Side-chain changes in a nanobody directed at a fabid UDP-glycosyltransferase domain

The site considered here asks a binder to cover nonpolar patches on helices while also satisfying charged side chains and exposed backbone groups in the neighbouring loops. Burying a polar group without a partner is costly, so shape and hydrogen bonding must be solved together. The target is a UDP-glycosyltransferases domain-containing protein from fabids. None of these binders has been made or assayed; all structures and binding effects are computed.

Target sequence: MWVACMSSSKKPRWIQWLDKKLEEKCSVLYVAFGSQAEISNEQLQEIGKGLEESMVNFLWVIRKNEWGLPEGFEERVGNRGIVVREWVDQREILMHESVEGFLSHCGWNSVLESICAGVPILAWPMMAEQHLNARMVEEEIKVGLRVETCNGSVRGFVKWEGLRKTVKELMEGEKGREGRKKVMELANMAKNAMQEGGSSWSTLNLLLQETK

Starting nanobody: QVQLVESGGGSVQAGGSLRLSCAASGYILHLNKMGWFRQAPGKEREGVAALNILKGSTYYADSVKGRFTVSLDNAKNTVYLQMNSLKPEDTALYYCAAKEVKRRPSISAEDMTYWGQGTQVTVSA

This is the structural model for those sequences.
Amino acid sequence: MWVACMSSSKKPRWIQWLDKKLEEKCSVLYVAFGSQAEISNEQLQEIGKGLEESMVNFLWVIRKNEWGLPEGFEERVGNRGIVVREWVDQREILMHESVEGFLSHCGWNSVLESICAGVPILAWPMMAEQHLNARMVEEEIKVGLRVETCNGSVRGFVKWEGLRKTVKELMEGEKGREGRKKVMELANMAKNAMQEGGSSWSTLNLLLQETK
Amino acid sequence: QVQLVESGGGSVQAGGSLRLSCAASGYILHLNKMGWFRQAPGKEREGVAALNILKGSTYYADSVKGRFTVSLDNAKNTVYLQMNSLKPEDTALYYCAAKEVKRRPSISAEDMTYWGQGTQVTVSA
Repeated sequence: MWVACMSSSKKPRWIQWLDKKLEEKCSVLYVAFGSQAEISNEQLQEIGKGLEESMVNFLWVIRKNEWGLPEGFEERVGNRGIVVREWVDQREILMHESVEGFLSHCGWNSVLESICAGVPILAWPMMAEQHLNARMVEEEIKVGLRVETCNGSVRGFVKWEGLRKTVKELMEGEKGREGRKKVMELANMAKNAMQEGGSSWSTLNLLLQETK
Repeated sequence: QVQLVESGGGSVQAGGSLRLSCAASGYILHLNKMGWFRQAPGKEREGVAALNILKGSTYYADSVKGRFTVSLDNAKNTVYLQMNSLKPEDTALYYCAAKEVKRRPSISAEDMTYWGQGTQVTVSA
């Protein structure tokens, strides 16, 4: 049904929102955790509070069955944030000029898409292979950093204070600046290698596997 | 560590065309945007045209839209400015500039990290 409503050639409302942010010269944090992870209402409360208190602009993709946003949240953030429950073309969002950070669960495809788009990553792994991807992101190729969990637990709860801190570090801080430079270098390397015959996706995947 | 070398400047009659080139060399993998600025005598330097290297987006000053086209040859790491329908008001020293990625998507002169030495464009009436 939602796809049928999009049979027209008009831009999705969240792309129009990003266009406006670009005109305002604003940076946007893209927030998405994939379709497989279930996020508790309590965790959604903390994410919402963290984004609200960070004062960054954000585009947050939420699953249709996730209803635990803080009361009045969307009204309080106003034009600074947009909540999207529809299906989104993640590559289109990441390639948008205003998107300059990605808060991600670090599924491999999401990591590759972000790197190819030159967007640094705030890693929030939730499943086993995602923890390895997050380590690579932060420690090996240094294209981002990880969220802070309660008590330092790998699978721990993320409080709004820790989220606010790491979002601001990604978007405004020194580790974010370093990650942004590194991810741009990798993106351009992948793009240049495509001129030799291959997709940026395939080339980057091979290069990253070789860094092990 | 990045060098920008402009070429293609010169003198032309109003209504004519010129094509500027800017070849980039050195450590260029961290560049985000490249573009052209100009400064006429007694005026502030202004942005003319720019592009996003990775994403391909282009930006133009209102005064040159429809007349100027910026493009990139990735194989040569060269940015071009095709200037058509030139006017005497386009007379200026034209600079190539490049910026590293920054937190804000801005192309003002203050954001540029590297500059060329400039090439003169003179348009006579």

Numbering runs sequentially along each chain and follows no antibody scheme. Residues belong to the binder unless labelled as the target's. Initially, CDR1 lies along the target helix bearing E185 and N188, CDR2 reaches from that helix to target E97, and CDR3 extends to the loop around target K25. Each variant is made from and compared with the current lead, at first the starting nanobody.

1. Variant K55Q with P105H is predicted to be affinity-preserving. In CDR2, K55 hydrogen-bonds to the backbone of target L94 and H96, whereas Q55 bonds to that of target M95. In CDR3, H105 gives up proline's contact with target C26 but bonds to target E100 and the target K25 backbone. Bonds are also gained and lost elsewhere, and the exchanges may balance. Neither change is kept.

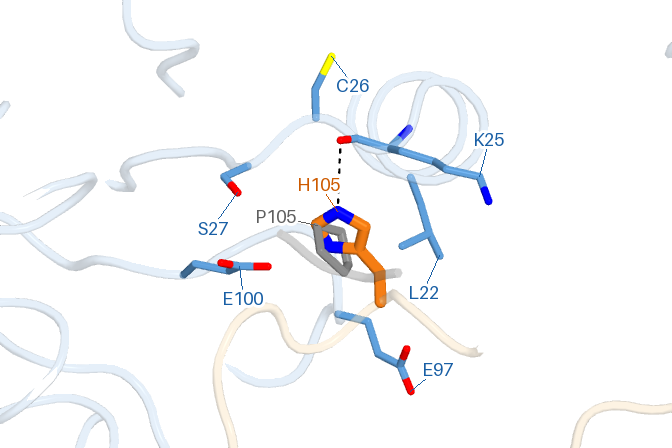
P105H is shown with the old side chain in gray, the new one in orange, and target residues including L22, K25, C26 and E100 in blue. Each close-up shows one of several predicted models, with close polar atoms joined by dashes; some don't hold up in repeat predictions, and the text doesn't count them.

2. With H30T and R103H, predicted binding improves relative to the current lead. In CDR1, H30 lies against target K181, while the smaller T30 meets target E185. In CDR3, H103 keeps the main-chain bond to target S27 and rests against target M171, losing arginine's bond to that residue's backbone and its contact with target E172. Shorter side chains may fit better, but neither change can be credited separately. Both are carried forward.

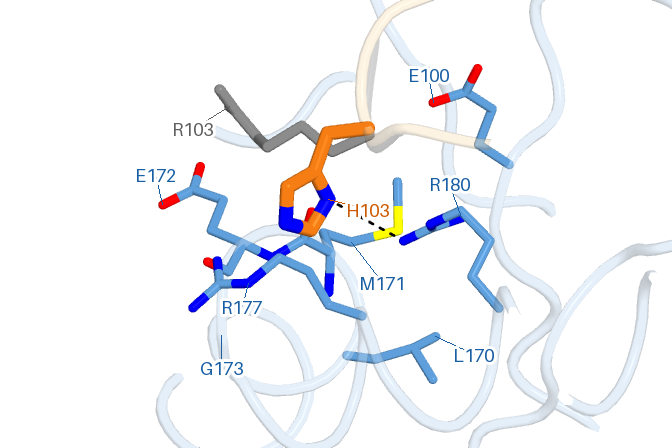
R103H is shown near target M171, E172 and R180.

3. Introducing N32V and K55L greatly decreases predicted affinity. In the lead, N32 of CDR1 only grazes target M184, while K55 bonds to the target backbone. The variant cannot be placed reliably, so its contacts are unknown. Leucine's side chain cannot donate hydrogen bonds, a plausible cause, although N32V may contribute. The lead stands.

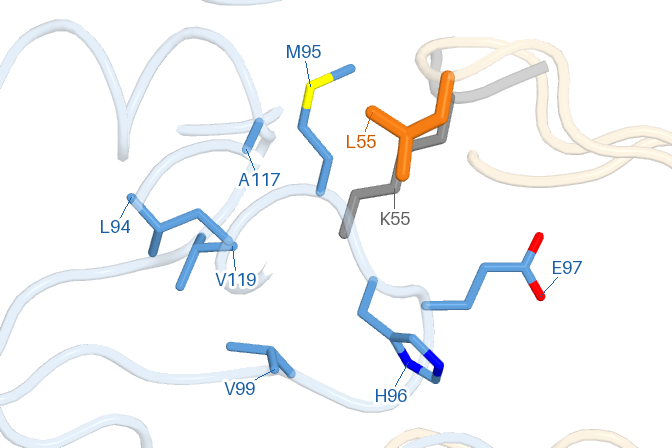
K55L is shown with target L94, M95 and H96.

4. Variant L31I with S108E is modelled as roughly neutral for affinity. In CDR1, L31 skims target M184 and N188, and I31 bonds to the latter through its main chain. In CDR3, E108 turns serine's hydrogen bond with target K25 into a salt bridge. Such charge pairs often repay little more than the cost of displacing water, which may apply here. Both changes are dropped.

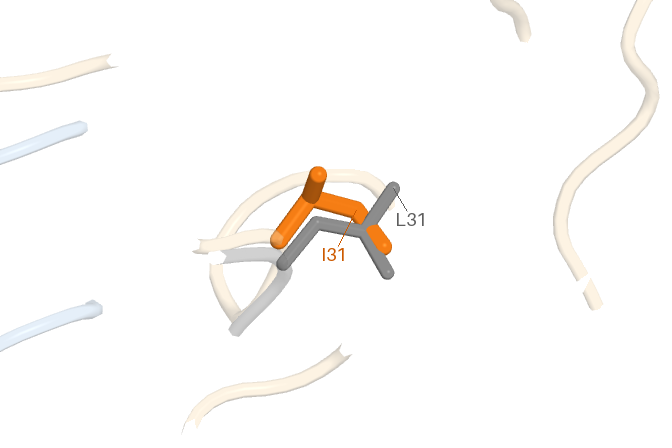
L31I is shown with no target residue near enough to draw.

5. For K55Y alone, predicted binding deteriorates sharply. Tyrosine keeps contact with target M95, reaches target A117 and bonds to its backbone. However, lysine's bonds to target L94 and H96 disappear, and S57 loses its hold on target E97. A rigid, neutral ring seems a poor substitute for a flexible donor among backbone carbonyls. The lead retains K55.

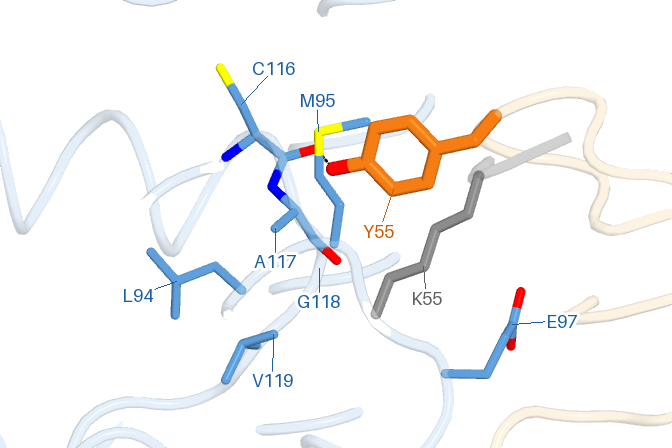
K55Y is shown beside target L94, M95 and A117.

6. Introducing R104I into CDR3 leaves predicted affinity about the same. R104 bonds to target E100 through its main chain, whereas I104 merely brushes target K25 and S27. Neither that bond nor the positive charge appears essential. The change is not kept.

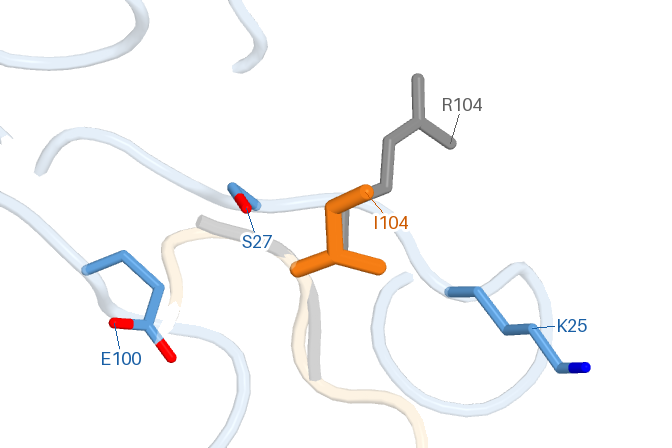
R104I is shown with target K25, S27 and E100.

7. Variant K55Y with P105L is predicted to be strongly affinity-lowering. It replaces both the backbone-binding lysine and the proline seated against target L22, K25 and C26, and no dependable binding geometry emerges. Because K55Y is already damaging alone, the effect of P105L remains unknown. Both are discarded.

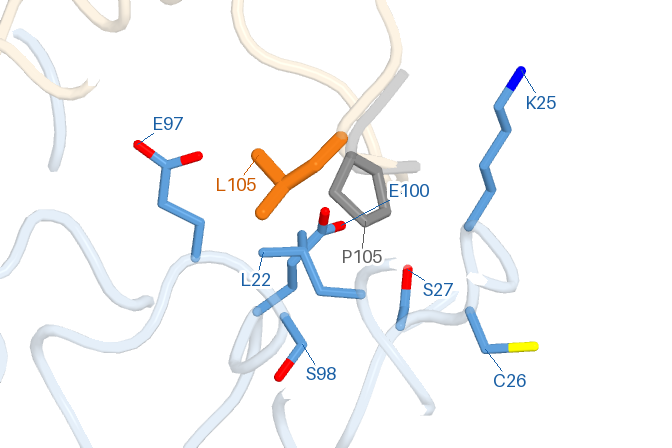
P105L is shown next to target L22, K25 and C26.

8. With Y27T and S108Y, computed binding weakens. Y27 in CDR1 lies against target E185 and hydrogen-bonds to it, while the shorter T27 makes no lasting contact. Y108 preserves the bond to target K25 and adds packing there. The lost reach at position 27 is the likelier cause, though it is not isolated. The lead is unchanged.

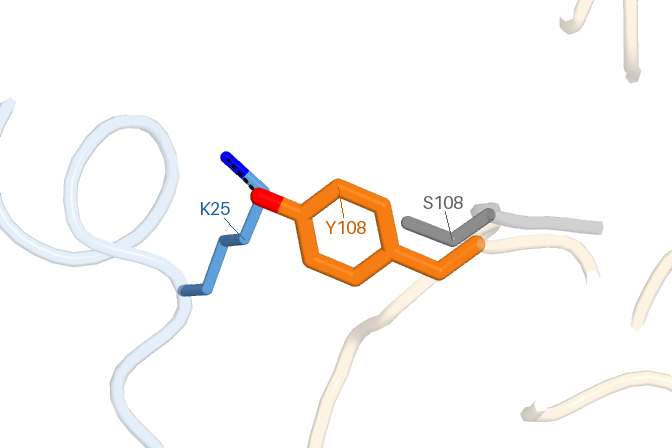
S108Y is shown with target K25.

9. Introducing H103N leaves expected affinity essentially unchanged. Asparagine trades histidine's packing against target M171 for a hydrogen bond to its backbone. The main-chain bond to target S27 persists, which may explain the tolerance. The lead keeps H103.

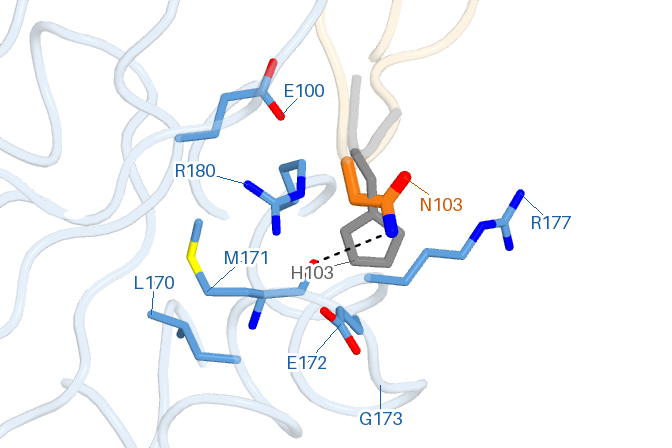
H103N is shown near target L170, M171 and E172.

10. Variant L54W is computed to lower affinity severely. L54 in CDR2 sits against target A117, M184 and A187, a nonpolar patch formed by helical residues. With tryptophan, no trustworthy arrangement of the complex is found. The indole is probably too bulky for this space, and the change is rejected.

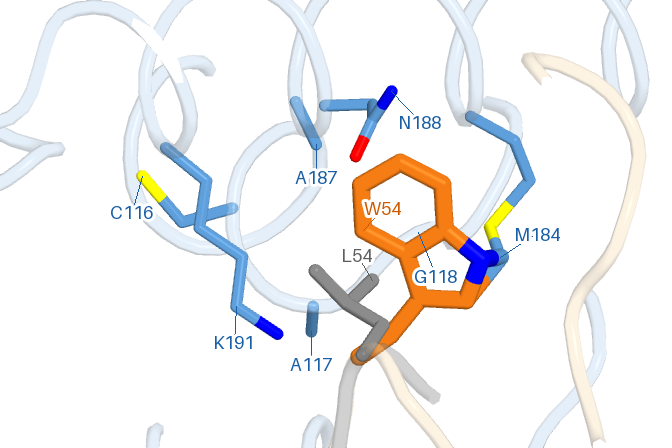
L54W is shown among target A117, M184, A187 and K191.

11. For K33R with Y59K, predicted binding deteriorates. R33 in CDR1 maintains the salt bridge to target E97. In CDR2, Y59 touches and hydrogen-bonds to the same glutamate, but K59 finds no stable partner despite its complementary charge. L54, R104 and P105 also lose contacts. Placement around target E97 may matter more than added charge, although the two changes cannot be separated. Neither is retained.

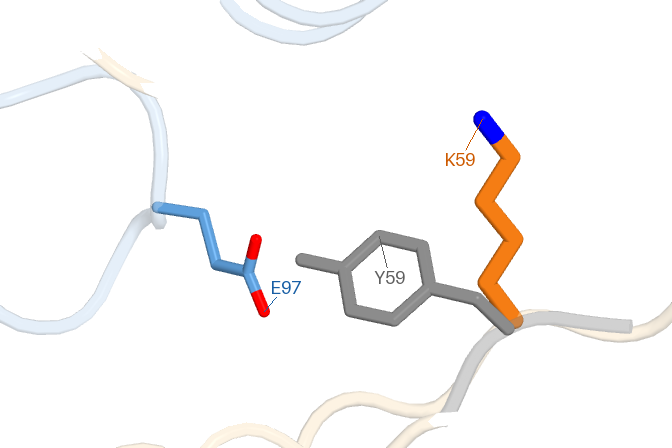
Y59K is shown with target E97.

12. Introducing L54I increases predicted affinity. Isoleucine still meets target A117 and A187, but leaves target M184 for target N188 and K191. K55 gains a bond to the backbone of target V99, while losses elsewhere include the main-chain bond from I53 to target K191. Since the two side chains are isomers, branching nearer the backbone presumably suits the patch better. This variant becomes the current lead.

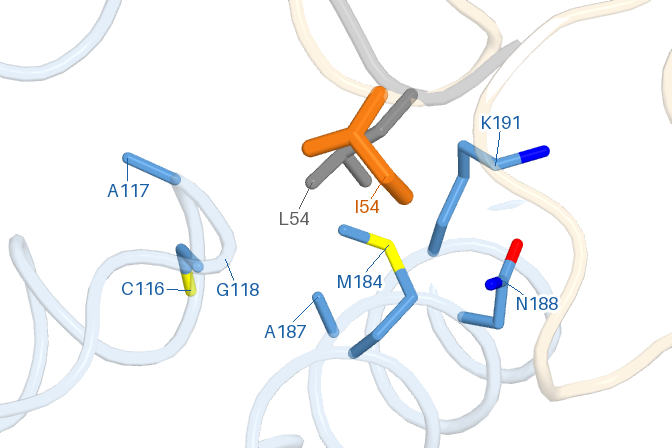
L54I is shown among target A117, A187, N188 and K191.

13. Variant K55Y, now beside I54, is predicted to be strongly affinity-lowering. The lysine it replaces bonds to the backbone of target L94, H96 and V99, a network that one hydroxyl is unlikely to reproduce. The variant's position on the target is uncertain, and the lead stands.

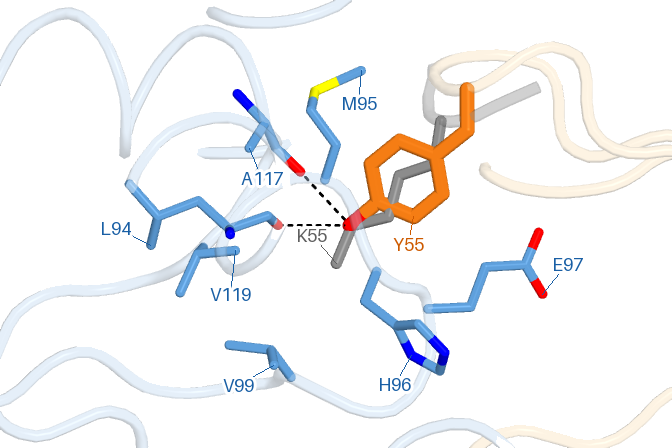
K55Y is shown with target L94, H96 and V99.

14. With L31I and K55Y, modelled binding falls steeply. L31 already bonds to target N188 through its main chain in this lead, so isoleucine may have little to add. The variant's contacts cannot be assigned, but losing the K55 bonds is probably explanation enough. Neither change is adopted.

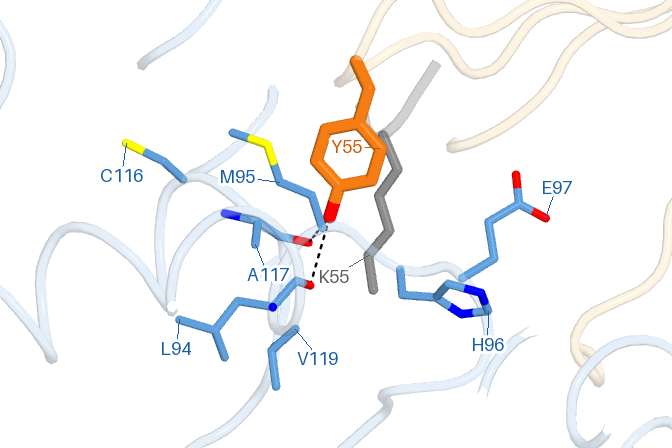
K55Y is shown near target M95, H96 and A117.

15. Introducing H103N into the I54-containing lead leaves predicted affinity about level. Both residues make only the main-chain bond to target S27, suggesting that neither side chain contributes much directly. H103 stays.

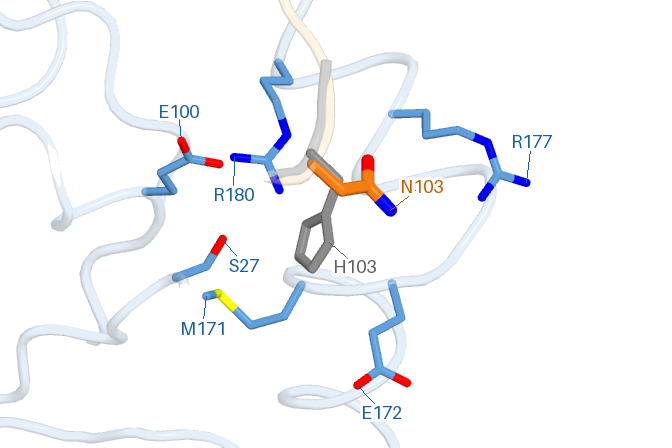
H103N is shown with target S27, E100 and M171.

16. Variant K55Y with K102Y is expected to bind far more weakly. K102 in CDR3 has only glancing contact with target E100 and R180, whereas K55 is bonded to the target backbone. No reliable complex is obtained. The result matches those for K55Y alone and says little about K102Y. Both changes are dropped.

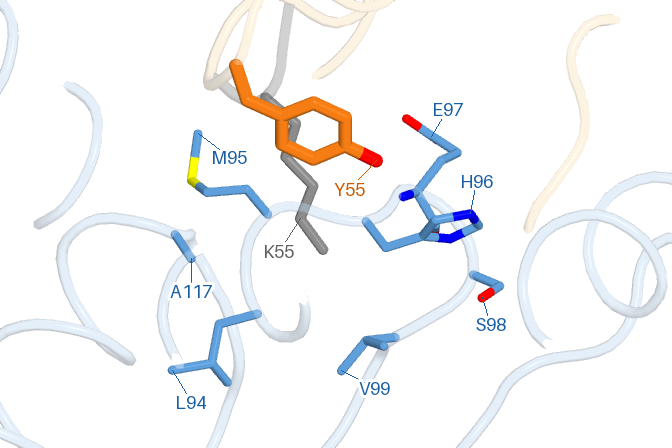
K55Y is shown near target L94, M95, H96 and V99, with the variant laid onto the earlier design's pose.

The best design overall is variant 12, carrying H30T, R103H and L54I. Its predicted binding is far better than that of the starting nanobody, and its interface is modelled with moderate confidence.

Final sequence: QVQLVESGGGSVQAGGSLRLSCAASGYILTLNKMGWFRQAPGKEREGVAALNIIKGSTYYADSVKGRFTVSLDNAKNTVYLQMNSLKPEDTALYYCAAKEVKHRPSISAEDMTYWGQGTQVTVSA

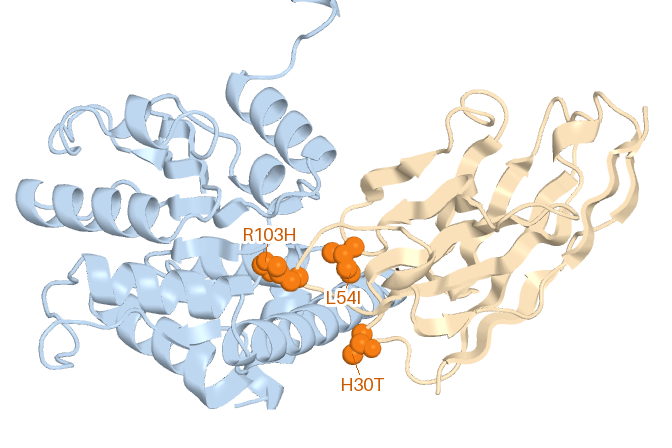
The whole final complex is shown with the target in pale blue, the binder in pale orange, and side chains that differ from the start as orange spheres.

For this target, the predictions most clearly favor a compact, branched aliphatic residue at position 54 beside a flexible hydrogen-bond donor at 55. Isoleucine outperforms leucine against target A117 and A187, and tryptophan is best avoided. Lysine suits the backbone of target L94, H96 and V99, and glutamine is tolerated, at least alongside P105H. Tyrosine at 55 is consistently disfavored, and leucine is suspect.

Around this core, the predictions favor keeping K33, N52 and Y59 as polar partners for target E97, and Y27 for target E185, although the evidence for both tyrosines comes from paired changes. L29, V101 and P105 supply nonpolar packing, but none is varied alone. T30 and H103 are favored as a pair, with asparagine serving about equally at 103. Isoleucine at 31 or 104 and glutamate at 108 are tolerated in the variants tried, without a predicted gain in affinity.